# Substitutions in a nanobody against a PhnB-like protein

The target was a PhnB-like domain-containing protein from Bacillota.

Target sequence: MPILIPTFNFSGKCEEALKLYQKAFDAKLLCMLRYSDADKRDYHWELTEEQKKYVYHSELLIGNQRIMLSDNIDVPFMTSYATFLTVIFDTKEEVQKAYDVLKENSTTIYPLDSTTYSSCRVVFIDKFGFRWGLMTEQTER

Starting nanobody (numbered sequentially, like the target): QVQLVESGGGLVQVGGSLRLSCVVSGSRNKVFETGWYRQAPGKRREMVADIDPLGDIKYAGSVKGRFTISRDNAKKTSYLQMNNVKPEDTGVYYCRLDFLEPYWGQGTQVTVSS

The two are predicted to dock like this:
């Protein structure tokens, strides 16, 4: 049975993002491996001292969902907003808390408000360039 | 299969020192949250020290300033340096590795004698 795991790439900011997402989502840091400890057969360039500290692999647990995060420093990549993650919370207070943590230097797409299908919903691009939806599935209150 | 093996326990006099080791085998090359717990006779197992994958450390109040947790990622080994030990430190010390579920070692006995 396949398992789908969202994967995030950064350009040296992965550790900062790990700390921010742990706070925003009460996420558990399951594991981490820096480039300095990675198997040299898995990358094909000489590491600078700064690159040795970057995150080769890490995993967070948000609720019951594992996500993978790493610094991709060997090829350029682009962000795209066509694909993004939605995090569903039980309460408006949880949505607000997560957004308060993530909103610094973010770009709002849909401001924090109710909709016909959610009592509390916000859609934004965080400081690392990733698009998020945060919402309840409850429509009352 | 992930396995944890503790070593370094034994008899130590009050005020003395011991170093415990925990070797992790069967795991992939990743850094996990690891910790040391202890259980005195008739008591529940309690946290002594913990180090997360980023290197952030927590200690129980009763050991802070006397015990030091560390790790060697290349050797997949966690250490607990126990200094200035007290009779209250007597118990079985367990290594814990935490991922989706906890893994425990078999324990190593530490006995502090006066």

All structures and binding effects described here came from computation rather than measurement.

## Asn29Arg and Val31Phe

This pair of CDR1 substitutions was predicted to be strongly deleterious. In the starting nanobody, Asn29 lay against target Leu33 and hydrogen-bonded to the backbone of target Asp37, while Val31 made a backbone-to-backbone hydrogen bond with target Met32. The variant could not be placed reliably on the target. Either larger side chain may have crowded this close approach.

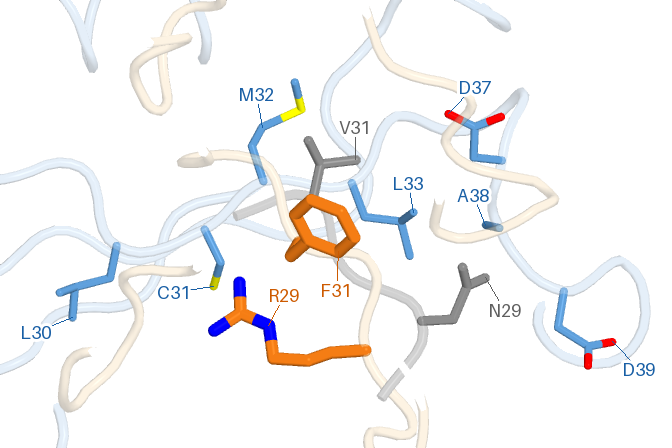
Asn29Arg and Val31Phe laid onto the earlier pose near target Met32, Leu33 and Asp37, with old side chains gray, new ones orange and target residues blue. In every panel, a dashed line is a polar contact in that particular model; the description keeps to bonds found in a majority of the models.

## Asn29Gly and Val31Met

Changing the same positions to glycine and methionine was also predicted to be highly deleterious, and gave no dependable binding mode. Glycine removed the side chain beside target Leu33, and methionine replaced a compact, branched residue with a long, flexible one. Either could have unsettled the loop.

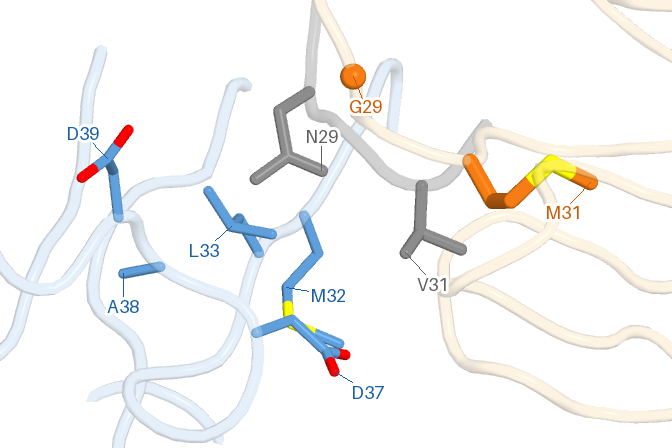
Asn29Gly and Val31Met overlaid on the earlier pose, with target Met32, Leu33 and Asp37.

## Asp98Tyr

A strongly deleterious effect was predicted for Asp98Tyr in CDR3. The aspartate had formed a salt bridge with target Lys28, which an uncharged tyrosine cannot do. The variant's position on the target became uncertain, suggesting that the charge pair helped anchor CDR3.

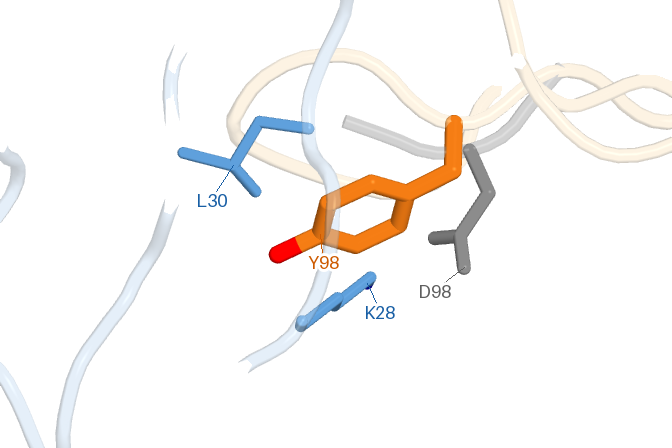
Asp98Tyr overlaid on the earlier pose, near target Lys28 and Leu30.

## Pro53Ile

Pro53Ile, in CDR2, was predicted to be severely deleterious. Proline had rested against Leu29 and Cys31 on a target strand, and with isoleucine no trustworthy complex emerged. Both residues are nonpolar, so the likelier loss was proline's compact shape or the restraint its ring places on the backbone.

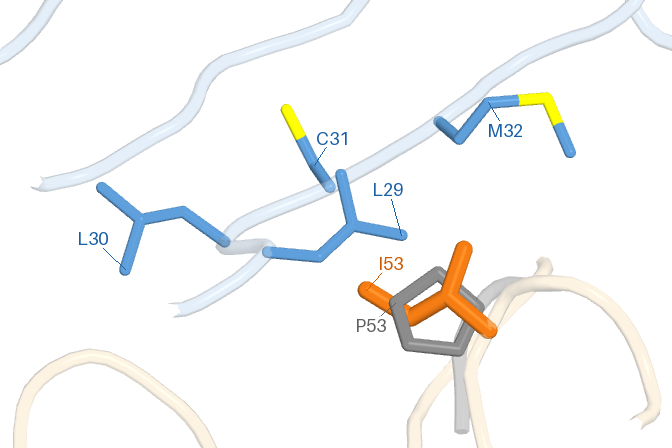
Pro53Ile beside target Leu29, Leu30, Cys31 and Met32.

## Val31Leu and Pro53Phe

Together, these substitutions were predicted to be strongly deleterious. They enlarged the nanobody residue bonded to the backbone of target Met32 and the one touching target Leu29 and Cys31, and the binding mode was left unresolved. Losing proline might have sufficed, given the previous variant, so little could be concluded about leucine.

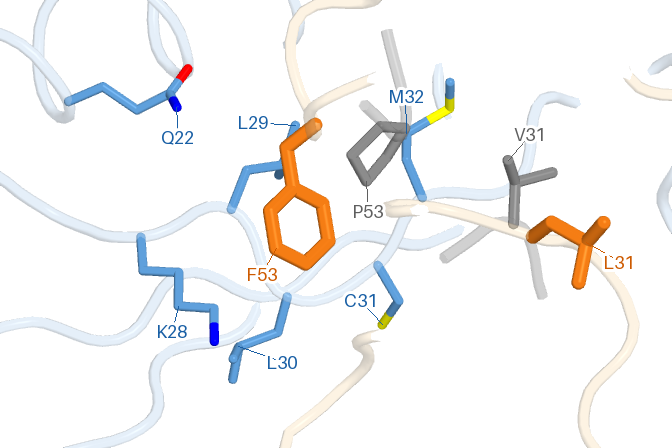
Val31Leu and Pro53Phe laid onto the earlier pose, along target Lys28 to Met32.

## Asp98Arg

The charge reversal Asp98Arg was predicted to be highly deleterious. It put a positive side chain where aspartate had paired with the positive Lys28 of the target, and no reliable complex resulted. As with tyrosine, the missing salt bridge was a plausible cause, here perhaps compounded by repulsion.

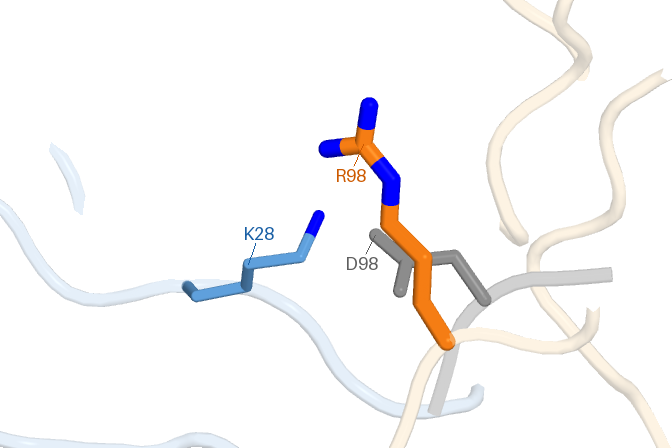
Asp98Arg with target Lys28.

## Leu54Arg and Phe99Ala

This variant was predicted to be deleterious, though less so than the preceding ones. In CDR2, Leu54 had touched target Leu29 and the helix residues Glu15 and Lys19. Arginine stayed against Lys19 and Leu29, formed a salt bridge with Glu15 and hydrogen-bonded to target Gln22, but brought its charge close to that of Lys19.

In CDR3, Phe99 had covered target Leu30 and hydrogen-bonded through its backbone to target Lys28, whereas alanine only grazed them. Nanobody Asn29 also lost its bond to target Asp37. The new polar contacts apparently could not offset these costs, and the starting nanobody remained the best design so far.

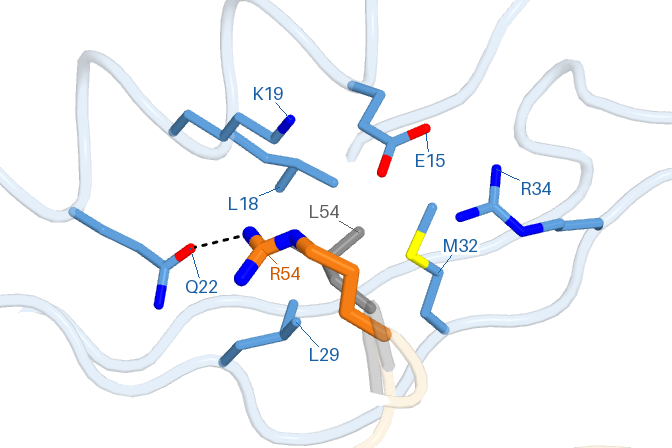
Leu54Arg among target Glu15, Lys19, Gln22 and Leu29.

## Leu54Ser

On its own, Leu54Ser was predicted to be neutral. Serine gave up leucine's contacts with target Glu15, Lys19 and Leu29, but its backbone hydrogen-bonded to target Arg34. Nanobody Pro53 gained contact with target Met32, while nanobody Lys30 came near the like charge of target Arg66. Gains and losses seemed to cancel, and serine was not retained.

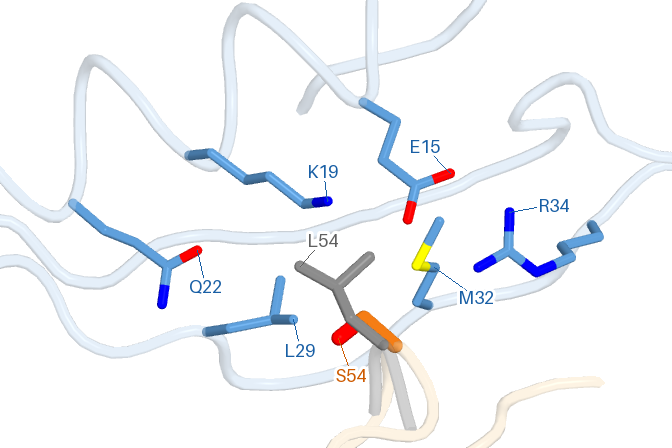
Leu54Ser with target Glu15, Lys19, Leu29 and Arg34.

## Asn29Phe

The single substitution Asn29Phe was predicted to be strongly deleterious. Where asparagine had touched target Leu33 and bonded to the backbone of target Asp37, a bulky, nonpolar ring may have fitted poorly. No credible binding mode was found, so a change at position 29 alone could disrupt the modelled complex.

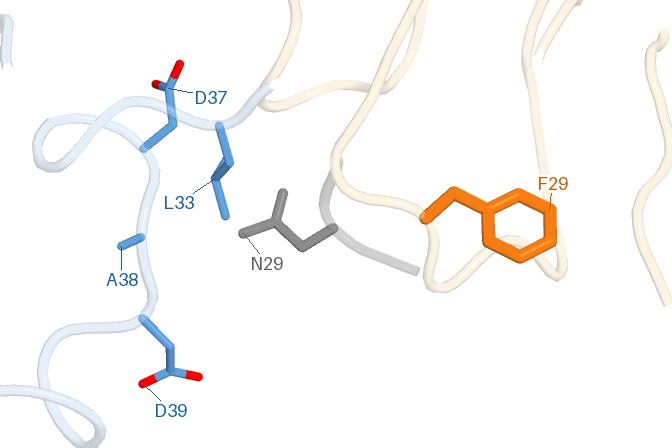
Asn29Phe overlaid on the earlier pose, near target Leu33, Asp37 and Asp39.

## Phe99Tyr

Phe99Tyr was predicted to be beneficial. Tyrosine preserved the backbone hydrogen bond to target Lys28 and the contact with target Leu30, and also reached target Glu59, touching it and forming a hydrogen bond. The added hydroxyl probably supplied a partner for that carboxylate without sacrificing the ring's fit. Although nanobody Leu100 lost contact with target Arg66, this variant became the best design so far and the basis for what followed.

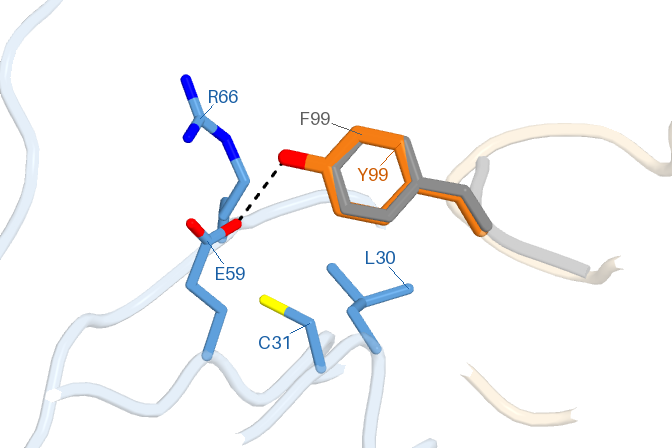
Phe99Tyr with target Leu30, Cys31, Glu59 and Arg66.

## Phe32Leu and Asp98Gly

Against the Tyr99 design, this combination was predicted to be severely deleterious. Phe32 in CDR1 had leaned on target Cys31, and Asp98 had paired with target Lys28; the variant had no dependable placement. Removing the aspartate fitted the earlier losses at position 98, though leucine's share could not be separated.

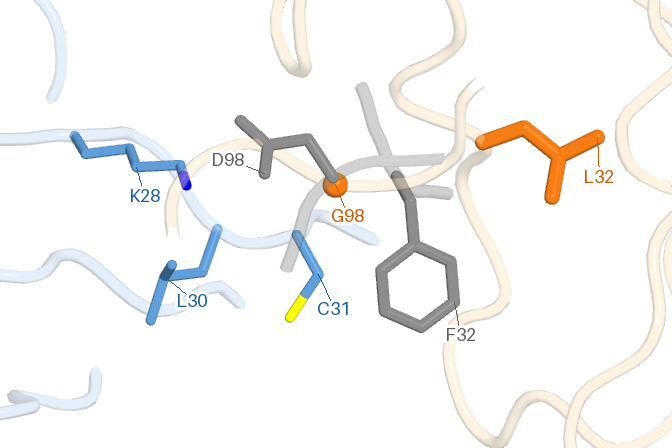
Phe32Leu and Asp98Gly laid onto the earlier pose, with target Lys28, Leu30 and Cys31.

## Val31Ile

The prediction for Val31Ile was neutral. Isoleucine kept the backbone hydrogen bond with target Met32 and added nonpolar contact with that residue. Like valine, it branches at the beta carbon and favors an extended backbone, which may explain why it was tolerated. The extra contact brought no clear advantage, and valine stayed.

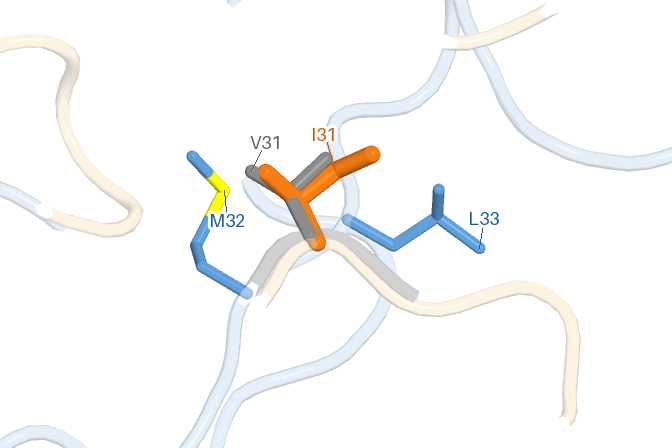
Val31Ile beside target Met32 and Leu33.

## Phe32Met

Phe32Met was likewise predicted to be neutral. Methionine only brushed target Leu30 and Cys31, where phenylalanine had sat against Cys31, and nanobody Leu100 regained contact with target Arg66. The aromatic ring thus appeared dispensable, but the substitution was not carried forward.

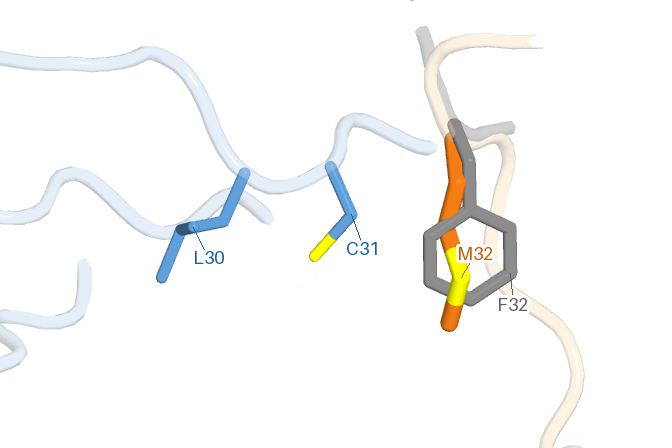
Phe32Met near target Leu30 and Cys31.

## Val31Trp and Tyr99Met

A highly deleterious outcome was predicted for this pair, which left the binding mode uncertain. Tryptophan put a large ring where the nanobody's backbone met target Met32. Methionine removed the ring lying on target Leu30 and the hydroxyl available to target Glu59. Either change could have been responsible.

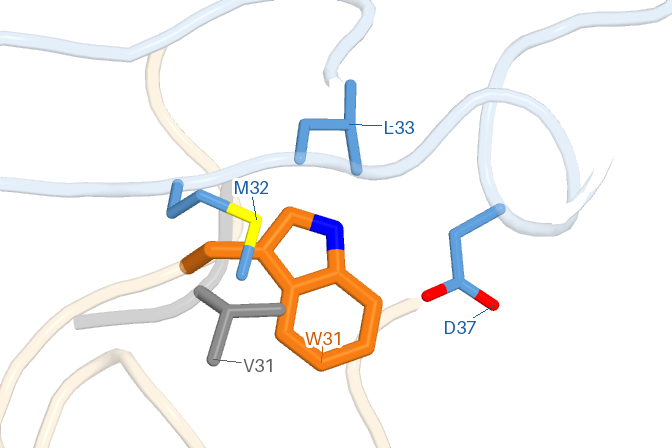
Val31Trp near target Met32, Leu33 and Asp37.

## Asn29Asp and Pro53Asp

Introducing these two aspartates was predicted to be strongly deleterious, and no reliable complex was obtained. One placed a negative charge near target Asp37, whose backbone had bonded to Asn29. The other put a charge where proline now touched the nonpolar target residues Leu29, Cys31 and Met32. Repulsion and the cost of burying a charge were both possible causes.

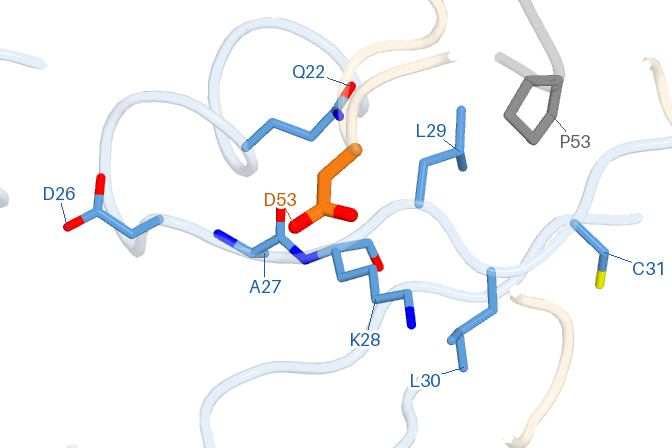
Pro53Asp overlaid on the earlier pose, near target Lys28 to Cys31.

## Leu54Ile and Tyr99Arg

These substitutions were predicted to be highly deleterious. Isoleucine touched the same target residues as leucine: Glu15, Lys19 and Leu29. Arginine kept the backbone bond to target Lys28 but lost tyrosine's contacts with target Leu30 and Glu59, despite carrying a charge opposite to the glutamate's. The contacts pointed toward position 99, although neither substitution was tested alone.

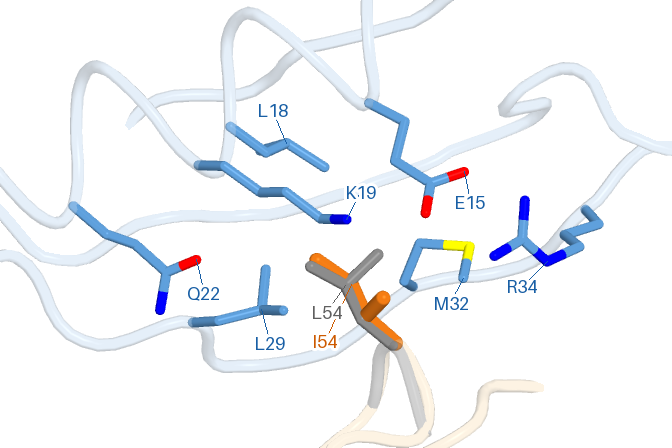
Leu54Ile among target Glu15, Leu18, Lys19 and Leu29.

## Lys30Val and Leu54Phe

This pair was predicted to be beneficial. Phenylalanine kept leucine's contacts with target Glu15, Lys19 and Leu29 and extended to Leu18 and Met32, apparently filling more of the nonpolar space between helix and strand. In CDR1, valine retained lysine's contact with target Cys31 but gave up the contact with His57 and the salt bridge with Glu59. Nanobody Arg28 formed a salt bridge with Glu59 instead, perhaps compensating.

Nanobody Asn29 lost its hydrogen bond to target Asp37, so that bond alone was unlikely to explain the earlier sensitivity of position 29. Neither substitution could be credited separately, and both joined Tyr99 in the best design so far.

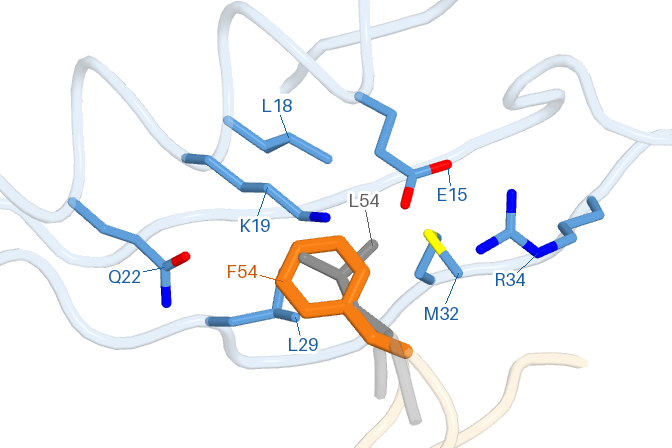
Leu54Phe with target Glu15, Leu18, Lys19, Leu29 and Met32.

## Pro53Tyr

In this new background, Pro53Tyr was predicted to be strongly deleterious. Tyrosine kept proline's contacts with target Leu29, Cys31 and Met32, added Leu30 and hydrogen-bonded to the backbone of Leu29. Neighboring nanobody Phe54, however, lost touch with target Leu18. The contacts did not readily account for so large a drop, but replacing proline may have altered the shape of CDR2. Proline was retained.

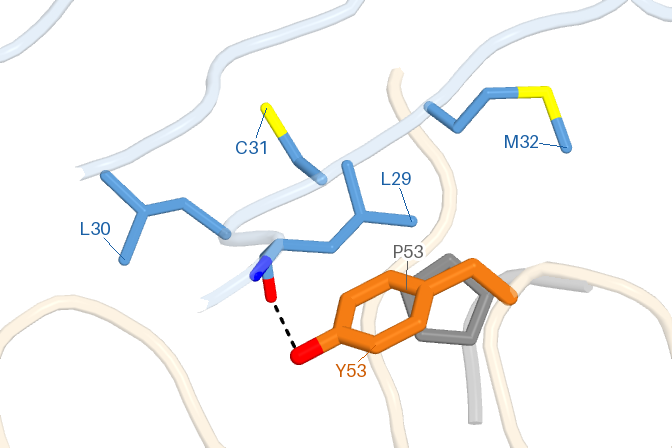
Pro53Tyr along target Leu29, Leu30, Cys31 and Met32.

## The final design and what the target favors

The best design overall carried Lys30Val, Leu54Phe and Phe99Tyr. It was predicted to be a large improvement on the starting nanobody, with a confidently modelled interface.

Final sequence: QVQLVESGGGLVQVGGSLRLSCVVSGSRNVVFETGWYRQAPGKRREMVADIDPFGDIKYAGSVKGRFTISRDNAKKTSYLQMNNVKPEDTGVYYCRLDYLEPYWGQGTQVTVSS

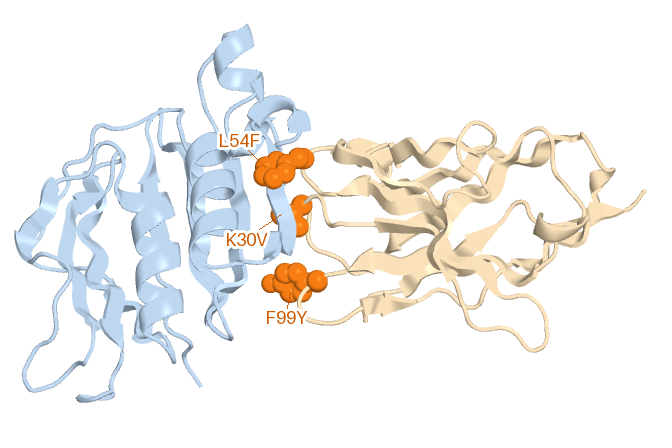
The final complex, with the target pale blue, the nanobody pale orange and side chains that differ from the start as orange spheres.

The predictions favored a binder that followed the target strand from Lys28 to Met32, with nonpolar contacts in the middle and matched charges around them. In CDR1, this meant a small, beta-branched residue at position 31, bonded backbone to backbone with target Met32 and flanked by Val30 and Phe32 against target Cys31. Methionine also served at position 32. Nanobody Arg28 paired with target Glu59, and framework Asn73 hydrogen-bonded to target Asp37.

In CDR2, the predictions favored proline at position 53 and, in combination with Val30, phenylalanine at the more tolerant position 54, reaching toward target Leu18 and Met32. In CDR3, they favored aspartate at position 98 facing target Lys28, and tyrosine at position 99 covering target Leu30 and bonding to Glu59. Nanobody Leu100 lay against target Leu30, Leu61 and Arg66.

The changes to avoid were replacing nanobody Pro53 or Asp98 and putting phenylalanine at position 29. Other replacements of Asn29, residues other than valine or isoleucine at position 31, and nonaromatic residues at position 99 were also disfavored, though only in paired substitutions. Added contacts alone did not guarantee better predicted binding.